Designing a nanobody against a flavodoxin domain

A methionine, one of several along a helix, sits in the middle of the site on this target, a flavodoxin domain-containing protein from Bacillota. All structures and outcomes here are computed, with each effect resting on a model's assessment of the interface rather than on measurement.

Target sequence: MEKTVVIYKSKHGSTKKYAEWIGEELCCPVIAEADFSKKDFDNYENVIFGGCVQAGGIMGFDIIKKNMRRLQGKKLVVFAVGLNVMQKETRMQLREINFGKRKLAGITCYYCPGAYSPENIHGIDAGIMKMMVNMLKSKKPIETTDEDRVLLEHVQNGVDMTDRKYIEPIVAEFK

Starting nanobody: QVQLQESGGGLVQAGGSLRLSCAASGNGYIINGMGWYRQAPGKEREFVAAIDEDGETLYADSVKGRFTISRDNAKNTVYLQMNSLKPEDTAVYYCASLLFGYWGQGTQVTVSS

Computed backbone of the complex, before any changes:
């Protein structure tokens, strides 16, 4: 196999889990973004970057964006991990926010559902979630969509939607 | 199709003030919860402030007492009044819906020393 690396930025563990699954399947290094320097790109022909979604941005993605010249001629795949990333509208917004500039428009991105545990959420993130819960609960029943009901359940009770199957198309890019 | 349009960014000296606006448009869209986020160069997007449809607010610790979020339901617009600006407030400011994942294109705020 050509030299391959998985680089990841994880907030709550799901992105790291996917990165480790990919590294296991491809028998390649898995390196946290904080431990990867731009000069290390010269050692690899295949680069896989995974980040969790926060506020519409793929966390840690700057290591790719700021080093596109070093990535010329290399195979690059990105994966984004989040609760709602499988919804088409969410994927369209993520694409615009993260890959809307012309130099980034050709980047291949896969989407992996993550996990959420309300007991692991603190500070400002907990305040935002409380506000979202209150807003969802205040909607009239006729205005409430099935997506609203699912979101409310997940935010209140937690959910783990991670599944090894979501790495399959990522791994297939390198076979 | 929902659109969020930020305005009011610019260059200001430290200690100065700016007022950002986020106007929502689109067929039938009504602002029910909106927030402001910002992204400085080399940093991740971070939360700034949010307001729900009942007028309840939430602020990041770094902006409490200096920034005020408000809304005008008749104009379907949310505002961010930014006072006592610091160079650390320099960023692209984005408005976003809290429930629906809609984001504006961003407006640049630059605070010079």
């Amino acid at each position: 196999m050509e030299k391959t690396v998985v680089i990841y930025k994880s907030k709550h563990g799901s992105t790291k889990k996917y990165a480790e699954w990919i590294g296991e399947e491809l028998c390649c290094p898995v390196i946290a973004e904080a431990d990867f320097s731009k000069k290390d790109f010269d050692n690899y022909e295949n680069v896989i970057f995974g980040g969790c979604v926060q506020a519409g941005g793929i966390m840690g993605f700057d290591i790719i964006k700021k080093n596109m010249r070093r990535l010329q001629g290399k195979k690059l795949v990105v994966f984004a991990v989040g609760l709602n990333v499988m919804q088409k509208e969410t994927r369209m917004q993520l694409r615009e926010i993260n890959f809307g500039k012309r130099k980034l428009a050709g980047i291949t991105c896969y989407y992996c559902p993550g996990a959420y545990s309300p007991e692991n959420i603190h500070g400002i993130d907990a305040g935002i979630m409380k506000m979202m819960v209150n807003m969802l609960k205040s909607k009239k029943p006729i205005e409430t969509t099935d997506e609203d009901r699912v979101l409310l359940e997940h935010v209140q009770n937690g959910v783990d939607m991670t599944d090894r199957k979501y790495i399959e198309p990522i791994v297939a890019e390198f076979k | 199709q929902v659109q969020l349009q930020e305005s009011g960014g610019g260059l200001v000296q430290a200690g100065g003030s700016l007022r950002l606006s986020c106007a929502a448009s689109g067929n039938g869209y009504i602002i029910n919860g909106m927030g402001w986020y910002r992204q400085a160069p080399g940093k991740e997007r971070e939360f700034v402030a949010a307001i729900d449809e009942d007028g309840e607010t939430l602020y990041a610790d770094s902006v409490k007492g200096r920034f005020t979020i408000s809304r005008d339901n008749a104009k379907n617009t949310v505002y961010l009044q930014m006072n006592s600006l610091k160079p650390e407030d320099t960023a692209v400011y984005y408005c976003a819906s809290l429930l629906f994942g809609y984001w504006g294109q961003g407006t640049q705020v630059t605070v010079s020393s």

Numbering runs sequentially along each chain. Mutated residues belong to the nanobody, and the residues they touch belong to the target. Each design is built on and compared with the reference, the best design so far.

Q: Should I prioritize Leu58Val, Leu98Ile, Leu99Met and Gly101Tyr together? In CDR2, Leu58 rests on Ile124, Gly127 and Ile128. In CDR3, Leu98 contacts Met131 and Met135, Leu99 contacts Met132, Met135 and Leu136, and Gly101 grazes Gln93.

A: No, predicted binding falls. The model cannot place this design reliably. Reshaping three hydrophobic contacts at once may spoil the fit.

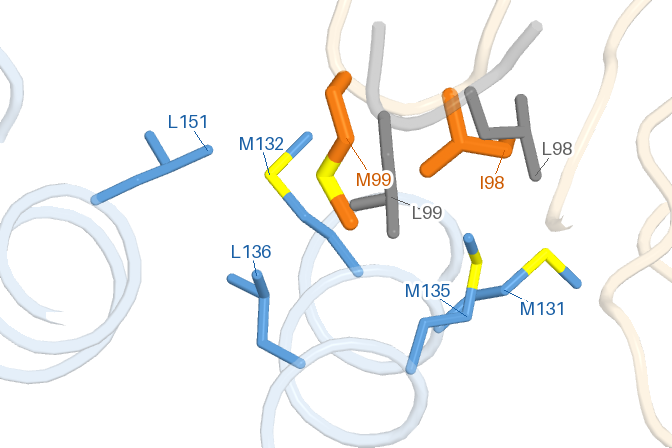
Leu99Met and Leu98Ile near target Met131, Met132 and Met135, with old side chains gray, new ones orange and target residues blue. Dashes in these pictures mark polar contacts in a single prediction; some don't hold up in repeat predictions, and the text doesn't count them.

Q: Is a design with Gly33Phe, Asp52Leu, Leu58Met and Tyr102Lys worth pursuing? Gly33 in CDR1 brushes Met135, Asp52 in CDR2 lies against Met131 and Met135, Leu58 covers the Ile124 patch, and Tyr102 in CDR3 hydrogen-bonds to Glu89.

A: No, it is predicted to bind far worse. No dependable pose emerges to explain why.

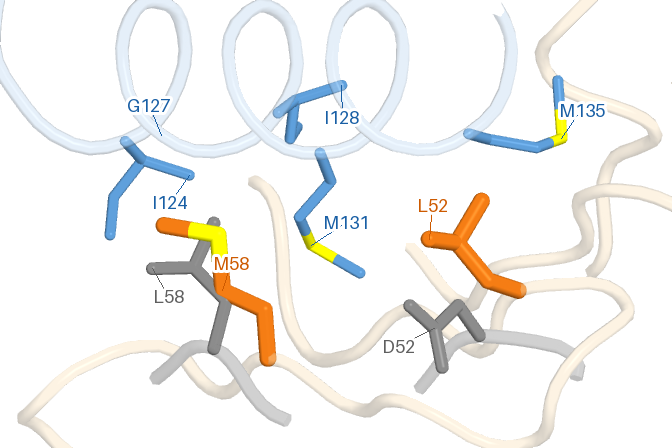
Leu58Met and Asp52Leu beside target Ile124, Ile128, Met131 and Met135.

Q: Do Gly33Ser, Leu98Ala and Tyr102Phe leave binding intact? The original residues respectively skim Met135, contact Met131 and Met135, and hydrogen-bond to Glu89.

A: No, modelled binding suffers badly, and the pose is uncertain. Alanine offers less hydrophobic surface and phenylalanine lacks tyrosine's hydroxyl, so either could contribute.

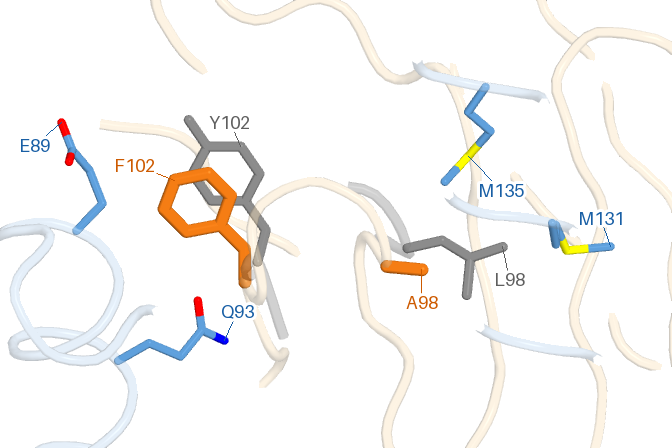
Leu98Ala and Tyr102Phe with target Glu89, Gln93, Met131 and Met135.

Q: Should I prioritize the CDR2 mutations Ile51Leu, Asp52Ser, Leu58Val and Tyr59His? Ile51 and Tyr59 only graze Met131 and Ile124, while Asp52 and Leu58 sit against the helix.

A: No, expected binding drops sharply. With no trustworthy pose, smaller side chains at 52 and 58 are only suspects.

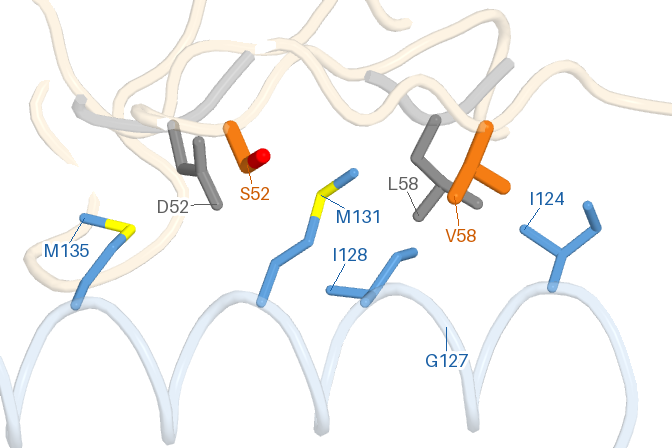
Leu58Val and Asp52Ser facing target Ile124, Ile128, Met131 and Met135.

Q: Is Leu58Lys alone worth pursuing? The leucine covers Ile124, Gly127 and Ile128.

A: No, predicted binding is far weaker, with no settled pose. The starting design probably depends on leucine at this nonpolar patch and accommodates a charge poorly.

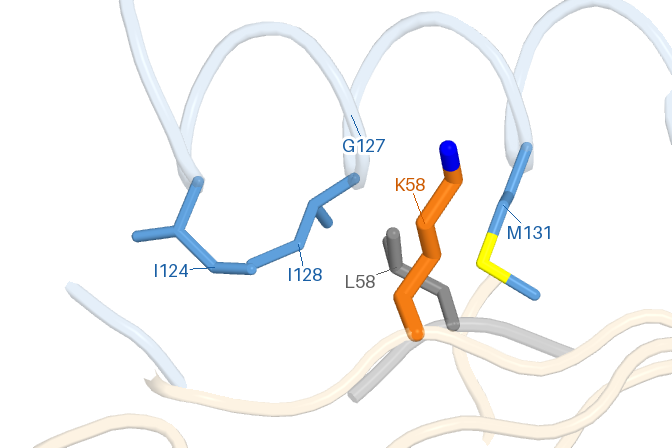
Leu58Lys near target Ile124, Gly127, Ile128 and Met131.

Q: Do Asn32Tyr, Gly33Ile and Leu98Ile leave binding intact? Asn32 and Gly33 in CDR1 just reach Met135, and Leu98 contacts Met131 and Met135.

A: Yes, predicted binding is essentially untouched, and the reference stays. Tyr32 meets Met135, Ile33 meets Met131 and Ile98 moves to Ile128. Lost contacts, from Asp52 to Met135 and from Leu99 to Leu136, may offset these gains.

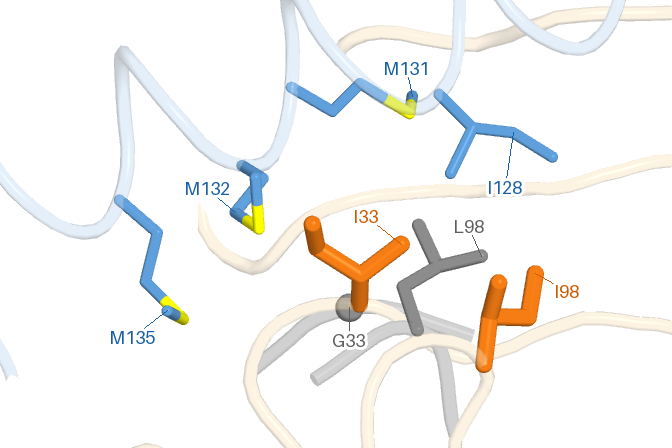
Leu98Ile and Gly33Ile with target Ile128, Met131, Met132 and Met135.

Q: Should I prioritize Tyr29Ser, Asp52Ala and Asp54Asn? Tyr29 in CDR1 and Asp54 in CDR2 have no consistent partners, while Asp52 lies against Met131 and Met135.

A: Yes, predicted binding rises, and this becomes the reference. The pose shifts: Ser29 hydrogen-bonds to Glu147, Ala52 keeps both methionines, and Asn54 joins the nanobody's Asn32 and Glu53 on Met135. Framework Glu44 lets go of Met59 and Gly60. Removing two negative charges beside a nonpolar surface plausibly helps, though no mutation is isolated.

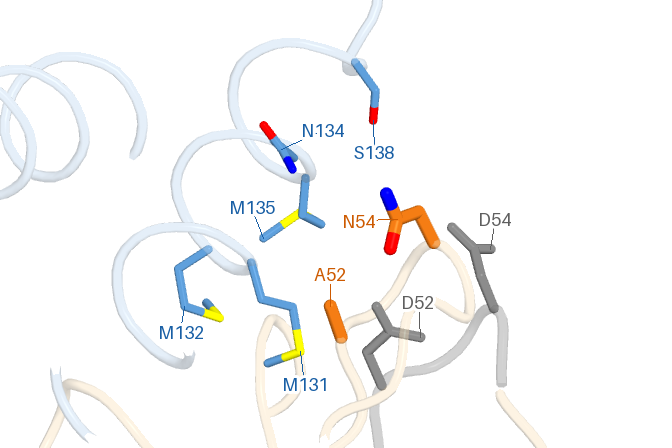
Asp52Ala and Asp54Asn near target Met131, Asn134 and Met135.

Q: Is a design with Ile51Phe, Asn54Arg and Phe100His worth pursuing? Ile51 grazes Met131, Asn54 rests on Met135, and the backbone of Phe100 in CDR3 hydrogen-bonds to Asn84.

A: Not for binding, which is predicted to stay about level. Phe51 has no regular partner, and Arg54 and His100 only skim Ser138 and Lys139. Nanobody Glu44 regains its contacts, perhaps compensating.

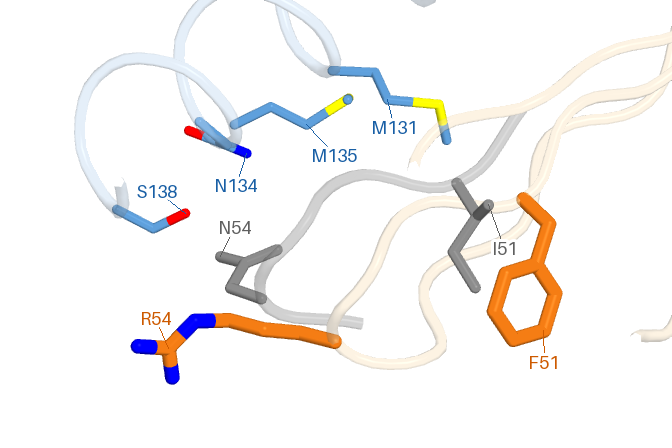
Asn54Arg and Ile51Phe with target Met131, Met135 and Ser138.

Q: Do Asn32Leu, Gly33Ser and Ala52Pro leave binding intact? Asn32 touches Met135 and hydrogen-bonds to Asp148, Gly33 brushes Met132, and Ala52 contacts Met131 and Met135.

A: No, they severely impair modelled binding. Leu32 keeps Met135 but cannot bond to Asp148, Ser33 grazes Met135, and Pro52 keeps only Met131. Nanobody Glu53, Asn54 and Glu56 lose their methionine contacts, suggesting that proline distorts CDR2.

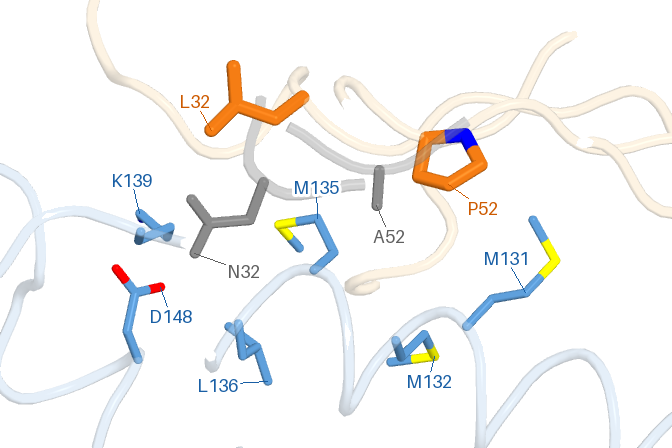
Asn32Leu and Ala52Pro near target Met131, Met135 and Asp148.

Q: Should I prioritize Asn32Tyr alone? The asparagine touches Met135 and hydrogen-bonds to Asp148.

A: Yes, expected binding rises, making this the reference. Tyr32 reaches Met135, Leu136, Lys139, Asp148 and Leu151, with hydrogen bonds to Lys139 and Asp148. An aromatic ring with a polar tip seems to suit this hydrophobic patch with its charged rim. The same mutation brought no net gain earlier, in different company.

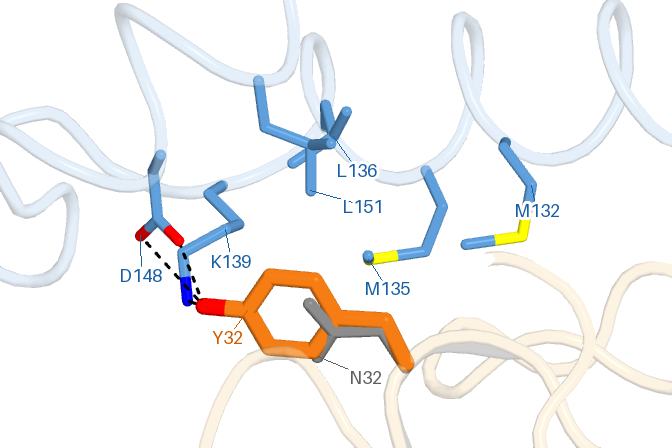
Asn32Tyr among target Met135, Leu136, Lys139, Asp148 and Leu151.

Q: Is a design with Gly33Phe, Ile51Leu, Leu99His and Tyr102Gln worth pursuing? Gly33 and Ile51 graze Met132 and Met131. Leu99 contacts Met129, Met132 and Leu151 and bonds to Asn84 through its backbone, while Tyr102 rests on Glu89.

A: Not for binding; the prediction hardly moves. Phe33 covers Ile128, Met131 and Met132, while Leu51 and Gln102 make only glancing contact. His99 touches Met135 and bonds to Asp148, which Tyr32 releases, so gains and losses may cancel.

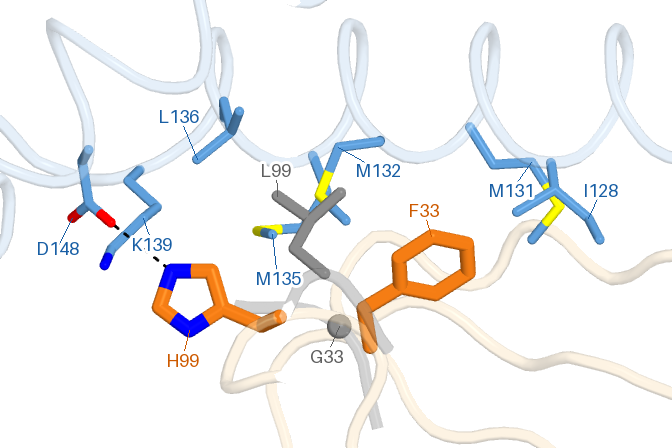
Leu99His and Gly33Phe with target Ile128, Met132, Met135 and Asp148.

Q: Do Gly28Pro, Tyr32Glu and Gly33Ile leave binding intact? Gly28 in CDR1 has no steady partner, Tyr32 spans the patch from Met135 to Asp148 and Leu151, and Gly33 brushes Met132.

A: No, predicted binding weakens. Pro28 stays unengaged, Ile33 contacts three methionines, and Glu32 keeps Met135 and forms a salt bridge with Lys139. That apparently cannot replace the ring's broad contact, and neighboring Asp148 may repel glutamate.

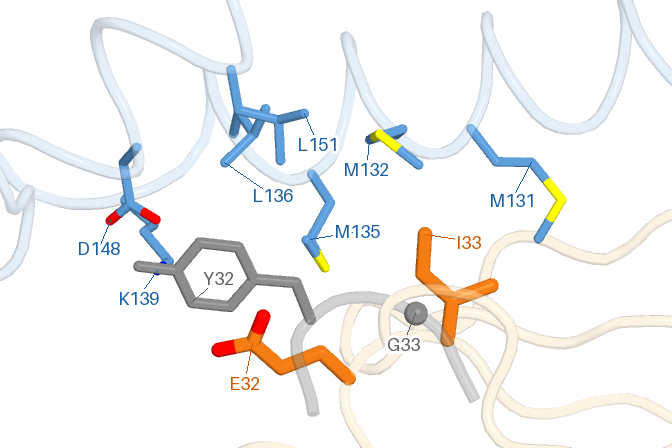
Tyr32Glu and Gly33Ile near target Met132, Met135, Lys139 and Asp148.

Q: Should I prioritize Ser29Glu, Ile51Pro and Ala52Val? Ser29 skims Leu151, Ile51 skims Met131, and Ala52 sits against Met131 and Met135.

A: No, computed binding falls steeply, and no reliable pose is found. Proline could disturb the CDR2 backbone, or valine could crowd the methionines.

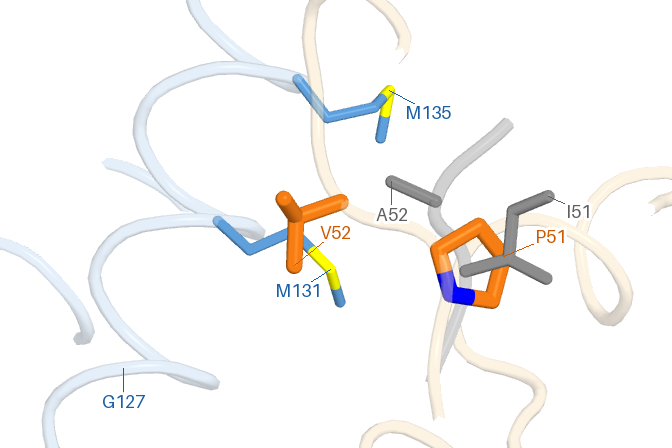
Ala52Val and Ile51Pro, overlaid on the reference pose, with target Gly127, Met131 and Met135.

Q: Is a design with Gly33Ile, Leu58Lys, Leu98Ile and Leu99Ile worth pursuing? Gly33 brushes Met132, Leu58 contacts Gly127 and Ile128, and Leu98 contacts Ile128. Leu99 touches Met129, Met132 and Leu151, and its backbone bonds to Asn84.

A: Yes, it is predicted to bind better and becomes the reference. Ile33 lies on Met131 and Met132, Lys58 on Ile124 and Gly127, Ile98 on Ile128, and Ile99 on Met129 and Met132. The isoleucines may fit the helix more snugly together, though none earns separate credit. Lys58, so costly in the starting design, is tolerated here, perhaps because the pose has shifted.

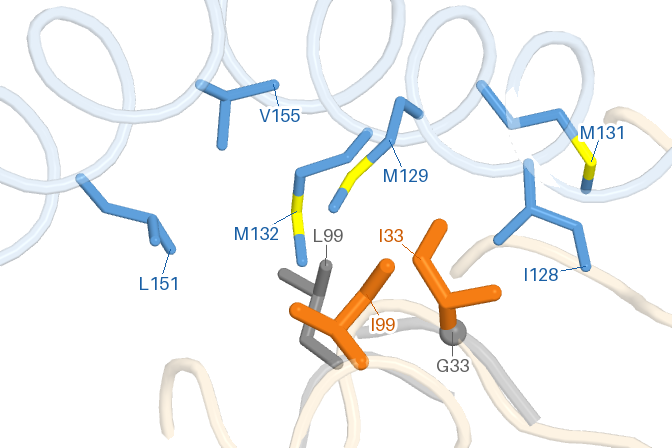
Leu99Ile and Gly33Ile against target Ile128, Met129, Met131 and Met132.

Q: Do Ser29Thr, Tyr32Trp, Ile51Pro and Phe100Leu leave binding intact? Ser29 grazes Met132, Glu147 and Leu151, and Ile51 grazes Met131. Tyr32 lies in its patch, bonded to Lys139 and Asp148, and Phe100's backbone bonds to Asn84.

A: No, expected binding is much poorer, and the pose is unresolved. Losing tyrosine's hydroxyl or placing proline at 51 could be responsible.

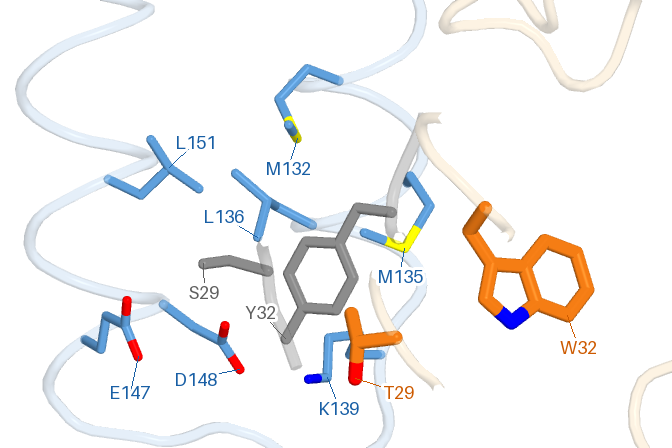
Tyr32Trp and Ser29Thr, overlaid on the reference pose, near target Met135, Lys139, Glu147 and Asp148.

Q: Should I prioritize Ser29Ile, Ile51Trp, Tyr59Met and Phe100Asn? Ser29 and Ile51 touch the target lightly, Tyr59 has no regular partner, and Phe100's backbone bonds to Asn84.

A: No, predicted binding falls a long way. Ile29 and Met59 are unengaged, Trp51 grazes Met131, and Asn100 keeps the backbone bond. Tyr32 loses its bond to Lys139, but the contacts hardly explain so large a drop.

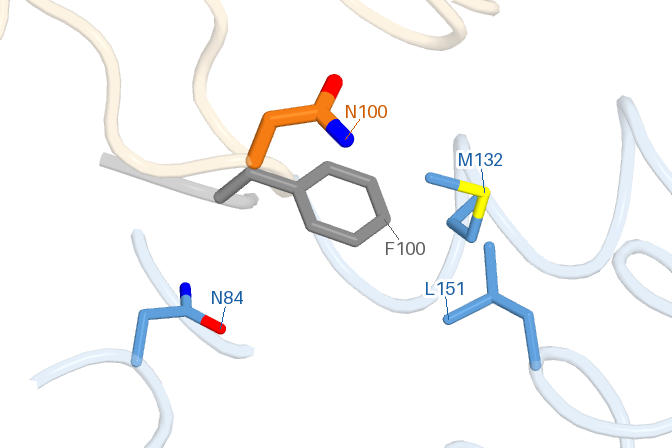
Phe100Asn with target Asn84, Met132 and Leu151.

Q: Is a design with Ser29Thr, Asn54Leu and Tyr102Thr worth pursuing? Ser29 skims Met132, Glu147 and Leu151, Asn54 rests on Met135, and Tyr102 rests on Glu89.

A: No, it is modelled to bind far worse. Leu54 contacts Met135 and Ser138, but Thr29 disengages and Thr102 only brushes Gln93. Tyr32 again loses its bond to Lys139, hinting that changes at 29 unsettle CDR1.

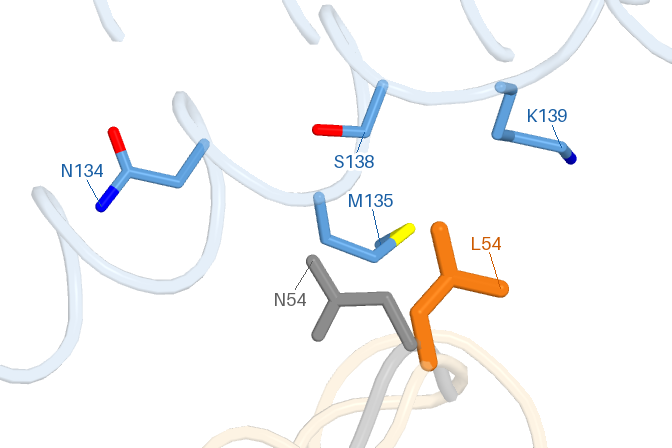
Asn54Leu beside target Asn134, Met135, Ser138 and Lys139.

The best design overall carries Tyr29Ser, Asn32Tyr, Gly33Ile, Asp52Ala, Asp54Asn, Leu58Lys, Leu98Ile and Leu99Ile. It has a confidently modelled interface and is predicted to bind far better than the start.

Final nanobody: QVQLQESGGGLVQAGGSLRLSCAASGNGSIIYIMGWYRQAPGKEREFVAAIAENGETKYADSVKGRFTISRDNAKNTVYLQMNSLKPEDTAVYYCASIIFGYWGQGTQVTVSS

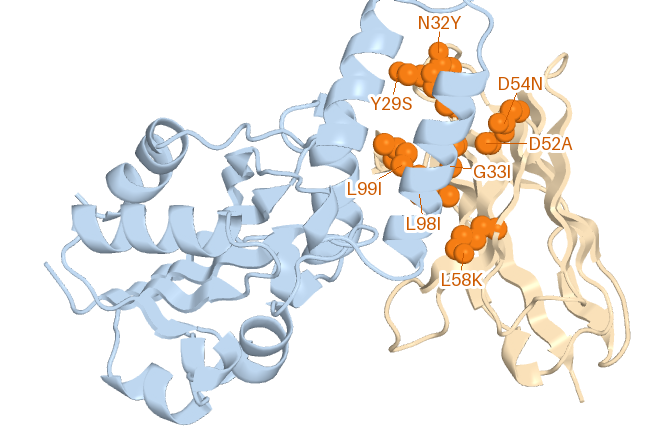
The final complex, with the target pale blue, the nanobody pale orange and side chains that differ from the start as orange spheres.

For this target, the predictions favor nonpolar cover over the helix bearing Ile128, Met129, Met131, Met132 and Met135. Isoleucines at nanobody positions 33, 98 and 99 supply it, alongside small Ala52 and neutral Asn54. The clearest single preference is tyrosine at 32, which packs on the helix while bonding to the target's Lys139 and Asp148. Around this core, framework Tyr37, Phe47 and Trp103 add aromatic contacts, and Ser29 and Tyr102 are sensible to keep.

The predictions discourage proline at 51 or 52, side chains larger than alanine at 52, and replacing Tyr32, although these lessons come from grouped mutations. Lysine at 58 depends on its surroundings, so judge it in the design that will carry it.